# Designing a nanobody against CheW

The target is the purine-binding chemotaxis protein CheW from Geoalkalibacter.

Target sequence: MGQILIFGLAGELYGLEIRCVQEVVVASRLHPVPRAPAALLGAINFHGSVVPVLDLGAWLGFPGSARDPRVIVLADAQARLALAVDHIRRIVSPAADEIFSCADAEAAEYCIQAVFHWDGAVVNLLDVARLTASLESLAVG

Starting nanobody, numbered sequentially along the chain: EVQLVESGGGLVQAGESLRLSCAASGSTGSFDLMGWYRQPPGKQREGVAAIKNNGILGYAESVKGRFAISKANAKNTVYLQMNSLRPEDTAVYYCKVTIGGADYWGQGTQVTVSS

Co-folded model of the target and the binder:
């Protein structure tokens, strides 16, 4: 069982396994990306590489709200992608037996692979593979 | 104060079904998450199934396809339908609910599955 980075998204809490995170960085300057889907805010220069930045809330169909000045750069094994979110919170270590896998269509629509309880709140564990697949398969919405 | 009462446990043969219920009392609010946990003999308590207020369902891998969690909003009651029961499903089953930022546990109901 690994550590989970918790972040906010439209009043919900989401989690991302730390093994899927390369780095959390301040995104002070975004470069335009031609013909990108509307939810791609632009790109950052991350250690000499161009990494697109996705407005995760917009992609999942949530209304806009505050945006954390930092972005979550995913590990290369997952995708060349960074996620913009509402609030980056903290890292937690839930027990593996407190994580419940989700397989229904509604969970898939919101890229939720599992849920767990944490400190009186519900955390939605992000399905990174589903998220990246949906970006690769869609031309323009 | 919120109190949880589990019911529906019992002794059954392998392959049979049981339906557990968990009723929450003492709160006027909706739950945020309600889950079922179980503690097999001599082992640590483990998660079984959970349901969010918005209806999203989660399951432990060992029970997927056999167990189904559901809720009855009007009664603050959550159900666990357990089908195709196996001897390894033998455990005390506990309900846990999160309401208003606080966690509550039931006292448990015994499920025993004989071969």

Every structure and binding outcome here comes from computation, with none measured experimentally.

## CDR2 and its CDR1 neighbours

Is the K52Y, G58L variant a predicted gain, loss or neutral for binding?

A loss. In the binder's CDR2, Lys52 forms a salt bridge with target Glu12, hydrogen-bonds to Asn124 and rests against Val115 and Val122, while Gly58 grazes target Phe100, Ser101 and Cys102. Losing lysine's reach or crowding the space beside glycine could each hurt, but the variant has no reliable pose to show which.

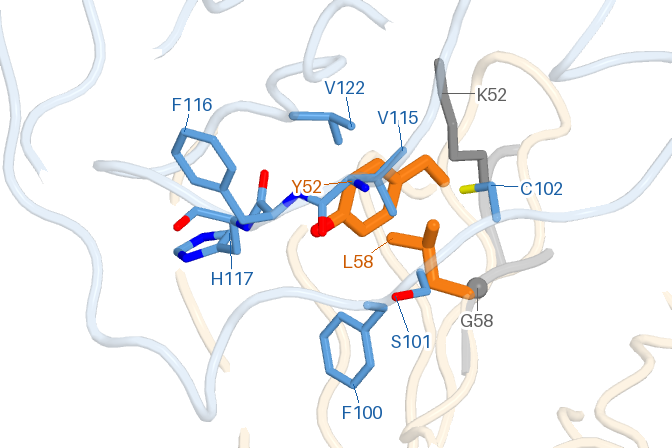
K52Y and G58L overlaid on the parent's pose near target Phe100, Val115 and Val122, with old side chains gray, new ones orange and target residues blue. The close-ups each come from a single predicted structure, whose polar contacts are dashed; the text goes by what most predictions agree on, which may be fewer bonds.

Would you expect Y59M to destabilise the binder–target complex?

Yes, it is likely destabilised. Binder Tyr59 shares a backbone hydrogen bond with target Ser101. Methionine could make the same bond, and the variant's placement is uncertain, so the contacts do not explain the loss.

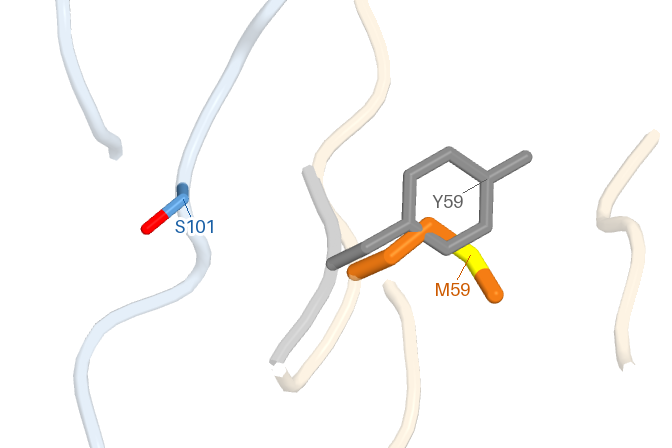
Y59M beside target Ser101.

Is the L33I, Y59D variant likely to gain or lose affinity?

It is predicted to lose affinity. In the parent sequence, CDR1 Leu33 lies against target His117 and Val122, and Tyr59 pairs with the target backbone. No dependable pose emerges for the variant. Isoleucine's different branching or the replacement of an aromatic ring by a charge might be responsible.

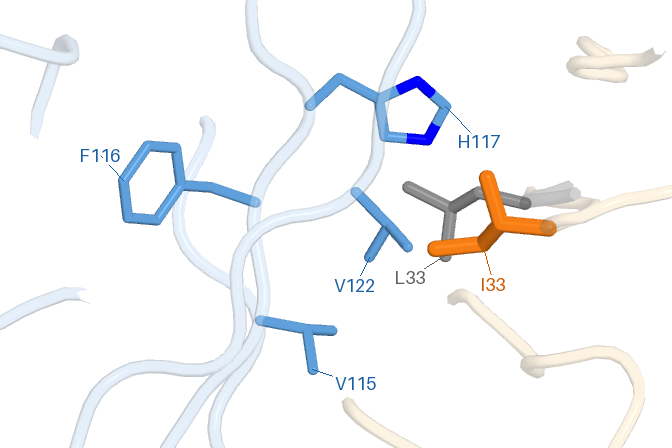
L33I near target His117 and Val122.

Would you label the D32N, I56V variant a gain, loss or neutral for binding?

A predicted loss. Binder Asp32 only brushes target Val122, whereas Ile56 nestles against target Cys102, Glu106 and Ala107. The shorter valine may fill that site less well, though the new contacts are unresolved and neither change is tested alone.

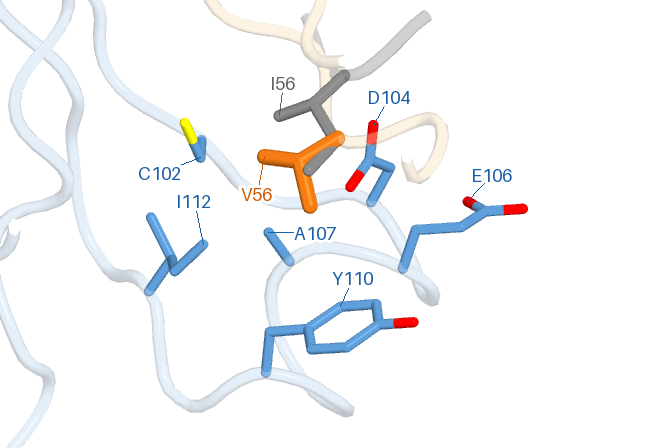
I56V near target Cys102, Glu106 and Ala107.

Should I56W with G58S destabilise the complex?

Yes, the prediction is a less stable complex. Both changes add bulk to CDR2, where Ile56 meets target Glu106 and Ala107 and Gly58 skims the loop around target Ser101. Crowding is plausible, but there is no trustworthy pose to confirm it.

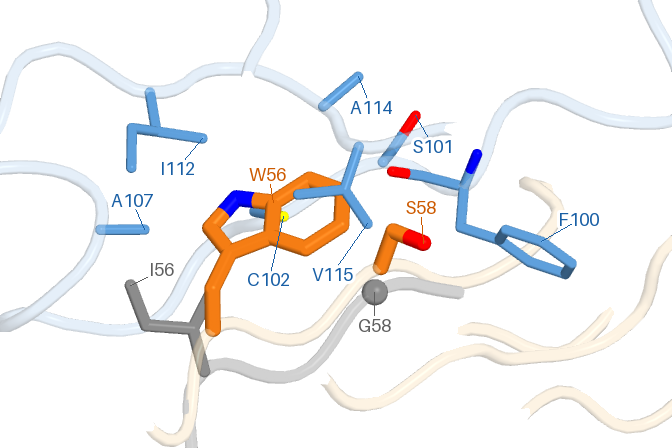
I56W and G58S overlaid on the parent's pose near target Phe100, Cys102 and Ala107.

Is K52H likely to raise or lower affinity?

It lowers predicted affinity. The variant cannot be placed reliably, but this single change shows that binder position 52 matters. Histidine is shorter than lysine and mostly uncharged, so it probably cannot both lie along target Val115 and Val122 and reach Glu12 and Asn124.

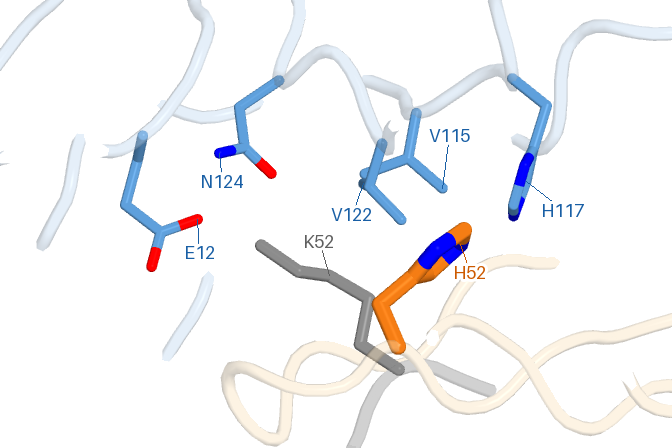
K52H among target Glu12, Val115, Val122 and Asn124.

Does L57A count as a gain, loss or neutral for binding?

A large predicted gain, and this variant becomes the parent sequence. CDR2 Leu57 makes a backbone hydrogen bond to target Asp104, while Ala57 has only glancing contact with Ser101, Cys102 and Asp104. These contacts do not account for the gain. Perhaps removing an unneeded bulky side chain lets CDR2 settle more easily.

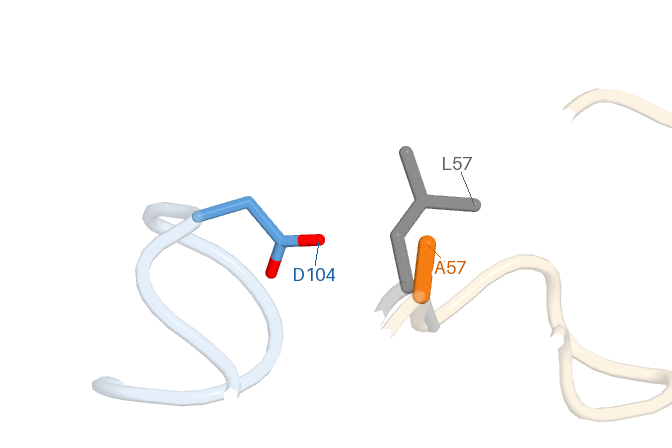
L57A beside target Asp104.

Would you expect K52S with Y59F to destabilise the complex?

Yes, it is likely to be much less stable. Binder Ser52 still meets target Val122 but loses lysine's contacts with Glu12, Val115 and Asn124. Phe59 keeps the backbone bond to target Ser101. Elsewhere, binder Tyr37 gains a hydrogen bond to target Glu98, while binder Gly47 and Thr98 lose theirs to Asp97 and His117. Shortening residue 52 looks the likelier cause, though it is not isolated.

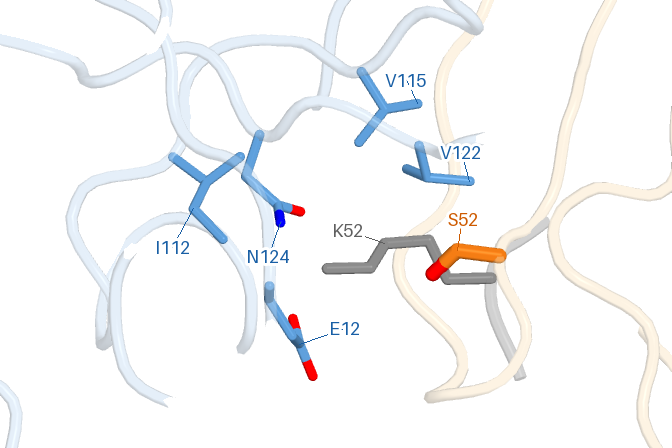
K52S among target Glu12, Val115, Val122 and Asn124.

## Around target Glu106 and His117

Is the N54D, T98W variant likely to gain or lose affinity?

It is predicted to gain affinity, and both changes enter the parent sequence. In CDR3, Thr98 hydrogen-bonds to target His117 and touches Gly120. Trp98 also bonds to His117 and now lies against it.

In CDR2, Asp54 puts a negative charge near target Glu106, which Asn54 hardly contacts, and the salt bridge from binder Lys52 to target Glu12 disappears. Tryptophan's broad ring may outweigh these apparent costs, although the paired changes leave the credit uncertain.

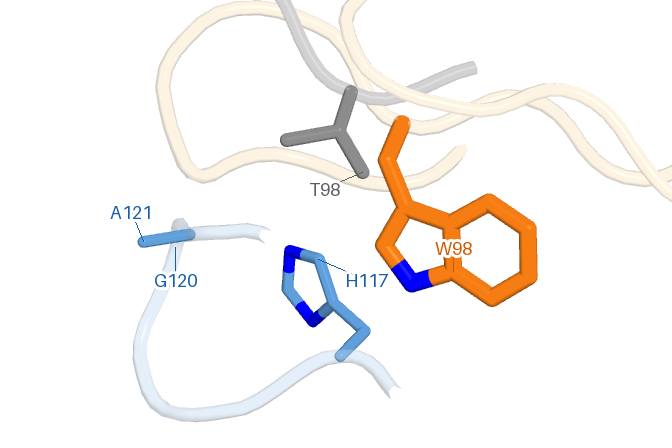
T98W near target His117, Gly120 and Ala121.

Is the G55R, I56S variant a gain, loss or neutral for binding?

A large predicted loss. Binder Gly55 sits lightly by target Asp104, and Ile56 covers Glu106 and Ala107, but the variant finds no convincing pose. Serine removes nonpolar surface, and arginine may restrict a turn that glycine allows, despite the acidic target residues nearby.

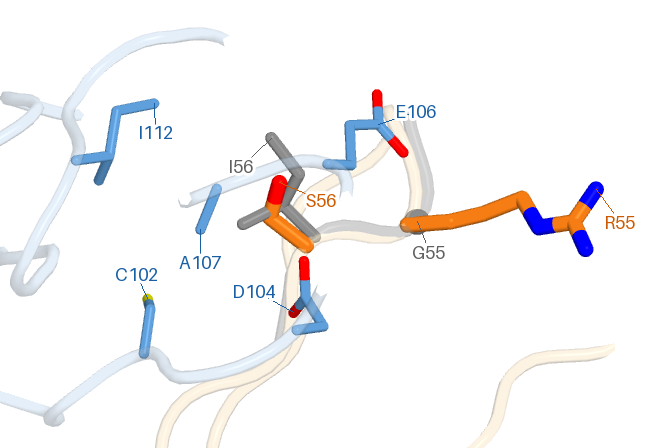
G55R and I56S near target Asp104, Glu106 and Ala107.

## The target surface from Val115 to Val122

Should D32W destabilise the complex?

Yes, it is expected to. In CDR1, Trp32 makes only the same faint contact with target Gly120 and Val122 as Asp32. Binder Lys64 picks up a contact with target Ala103, but nothing in the contacts explains the decline. The large ring may simply find no pocket.

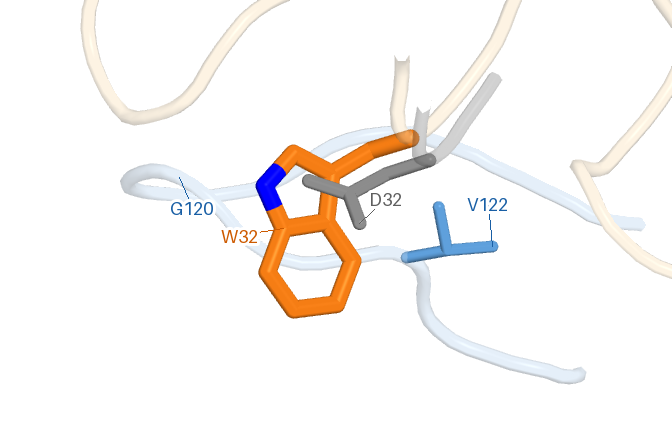
D32W near target Gly120 and Val122.

Are D32V and G101E together likely to raise or lower affinity?

They raise predicted affinity, and both are carried forward. Binder Val32 sits against target Ala121, a small nonpolar partner suited to valine, where Asp32 merely skirts the surface. In CDR3, Glu101 turns glycine's marginal contact with target Gly120 into a closer fit, although it approaches the like-charged Asp119. Better packing at either position could supply the gain.

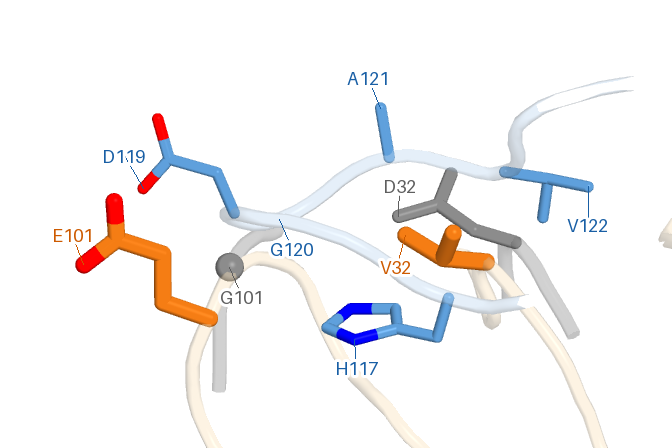
D32V and G101E near target Asp119, Gly120 and Ala121.

Would you label the V32D, W98L variant a gain, loss or neutral for binding?

A large predicted loss. Restoring binder Asp32 gives up the contact with target Ala121. Leu98 touches target His117, Gly120 and Ala121, but its side chain cannot hydrogen-bond, and the bond to His117 is gone. Binder Glu101 also loses its hold on target Gly120. Either change could contribute.

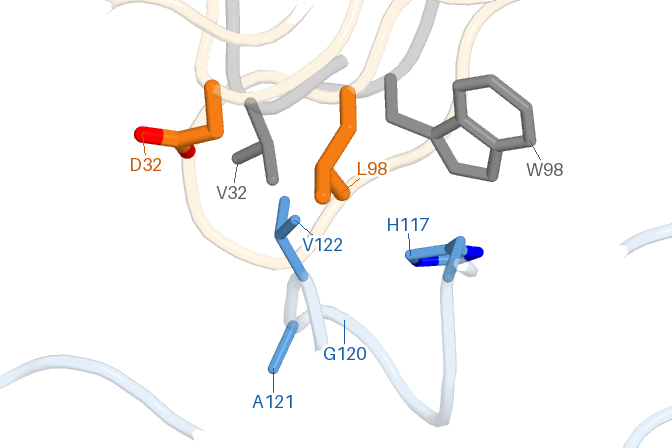
V32D and W98L near target His117, Gly120, Ala121 and Val122.

Would you expect G100N with D103Y to destabilise the complex?

Yes, it is likely destabilised. In CDR3, Asn100 retains glycine's backbone hydrogen bond to target His117, and neither Asp103 in this parent nor Tyr103 engages the target consistently. Binder Val32 even adds contact with target Val122. The contacts leave the loss unexplained, though altered loop shape is a possibility.

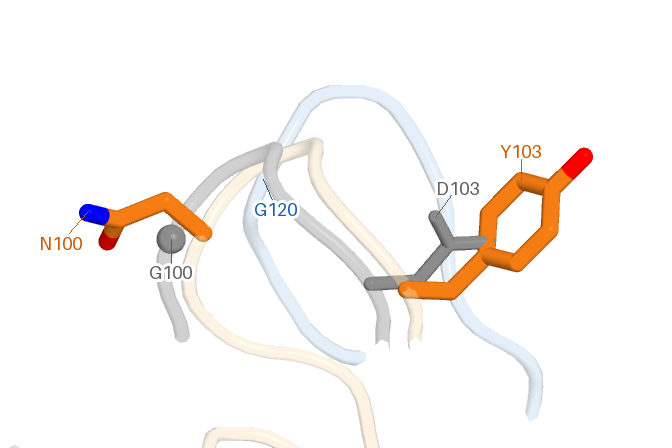
G100N and D103Y shown with target Gly120.

Is the K52F, W98Y variant likely to gain or lose affinity?

It is predicted to lose a great deal. Binder Phe52 spreads over target Phe100, Val115, Phe116 and Val122 but lacks lysine's hydrogen bond to Asn124. Tyr98 touches target His117 and Gly120 without tryptophan's hydrogen bond. Among other shifts, binder Leu33 leaves target Val122, and binder Asp54 nears the like-charged target Glu12. Extra nonpolar contact apparently fails to repay these costs.

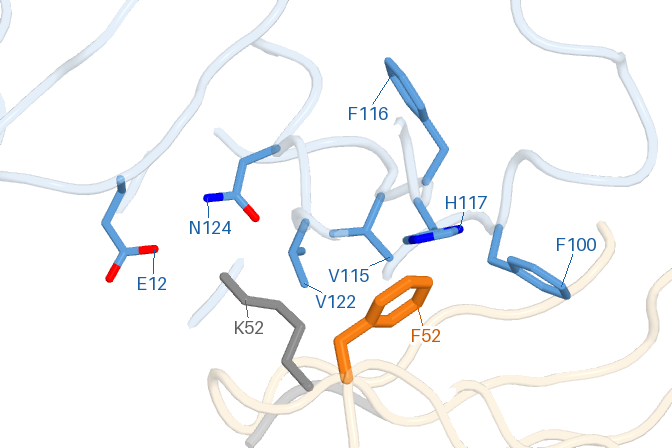
K52F among target Phe100, Val115, Phe116, Val122 and Asn124.

## The whole interface

The best design carries D32V, N54D, L57A, T98W and G101E. It is predicted to bind far better than the starting nanobody, and its interface is modelled with confidence.

Final sequence: EVQLVESGGGLVQAGESLRLSCAASGSTGSFVLMGWYRQPPGKQREGVAAIKNDGIAGYAESVKGRFAISKANAKNTVYLQMNSLRPEDTAVYYCKVWIGEADYWGQGTQVTVSS

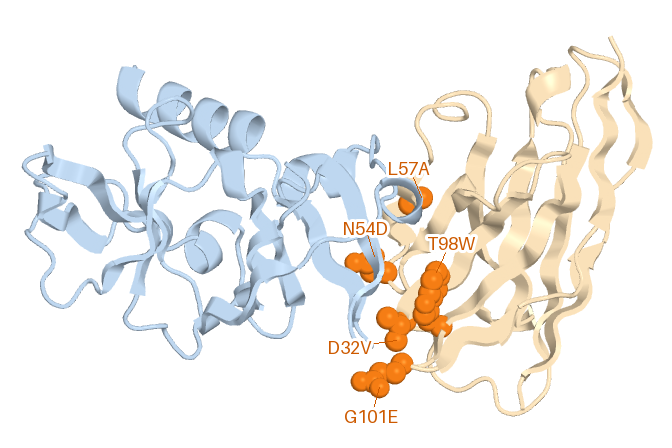
The final complex, with the target pale blue, the binder pale orange and side chains that differ from the start as orange spheres.

The predictions favor a binder that combines close packing with specific hydrogen bonds. At binder position 52 they favor lysine, which crosses target Val115 and Val122 to reach Asn124; its salt bridge appears dispensable. At 98 they favor tryptophan, which both covers and bonds to target His117. Aliphatic side chains suit 32, 33 and 56: valine against target Ala121, leucine against Val122, and isoleucine against Glu106 and Ala107. Position 57 does much better as alanine than as leucine, the only gain traced to a single change.

Binder Tyr37 and Ala50 supply nonpolar surface for target Phe100, while Tyr59, Glu61 and Lys64 hydrogen-bond to target Ser101. In CDR3, the Gly100 backbone bonds to target His117, and Glu101 rests on Gly120.

The predictions disfavor replacing binder Lys52 or Tyr59 and placing tryptophan at 32. Paired changes also argue, less firmly, against replacing Ile56, enlarging the glycines at 55, 58 and 100, or giving up the hydrogen bond at 98 for more nonpolar contact.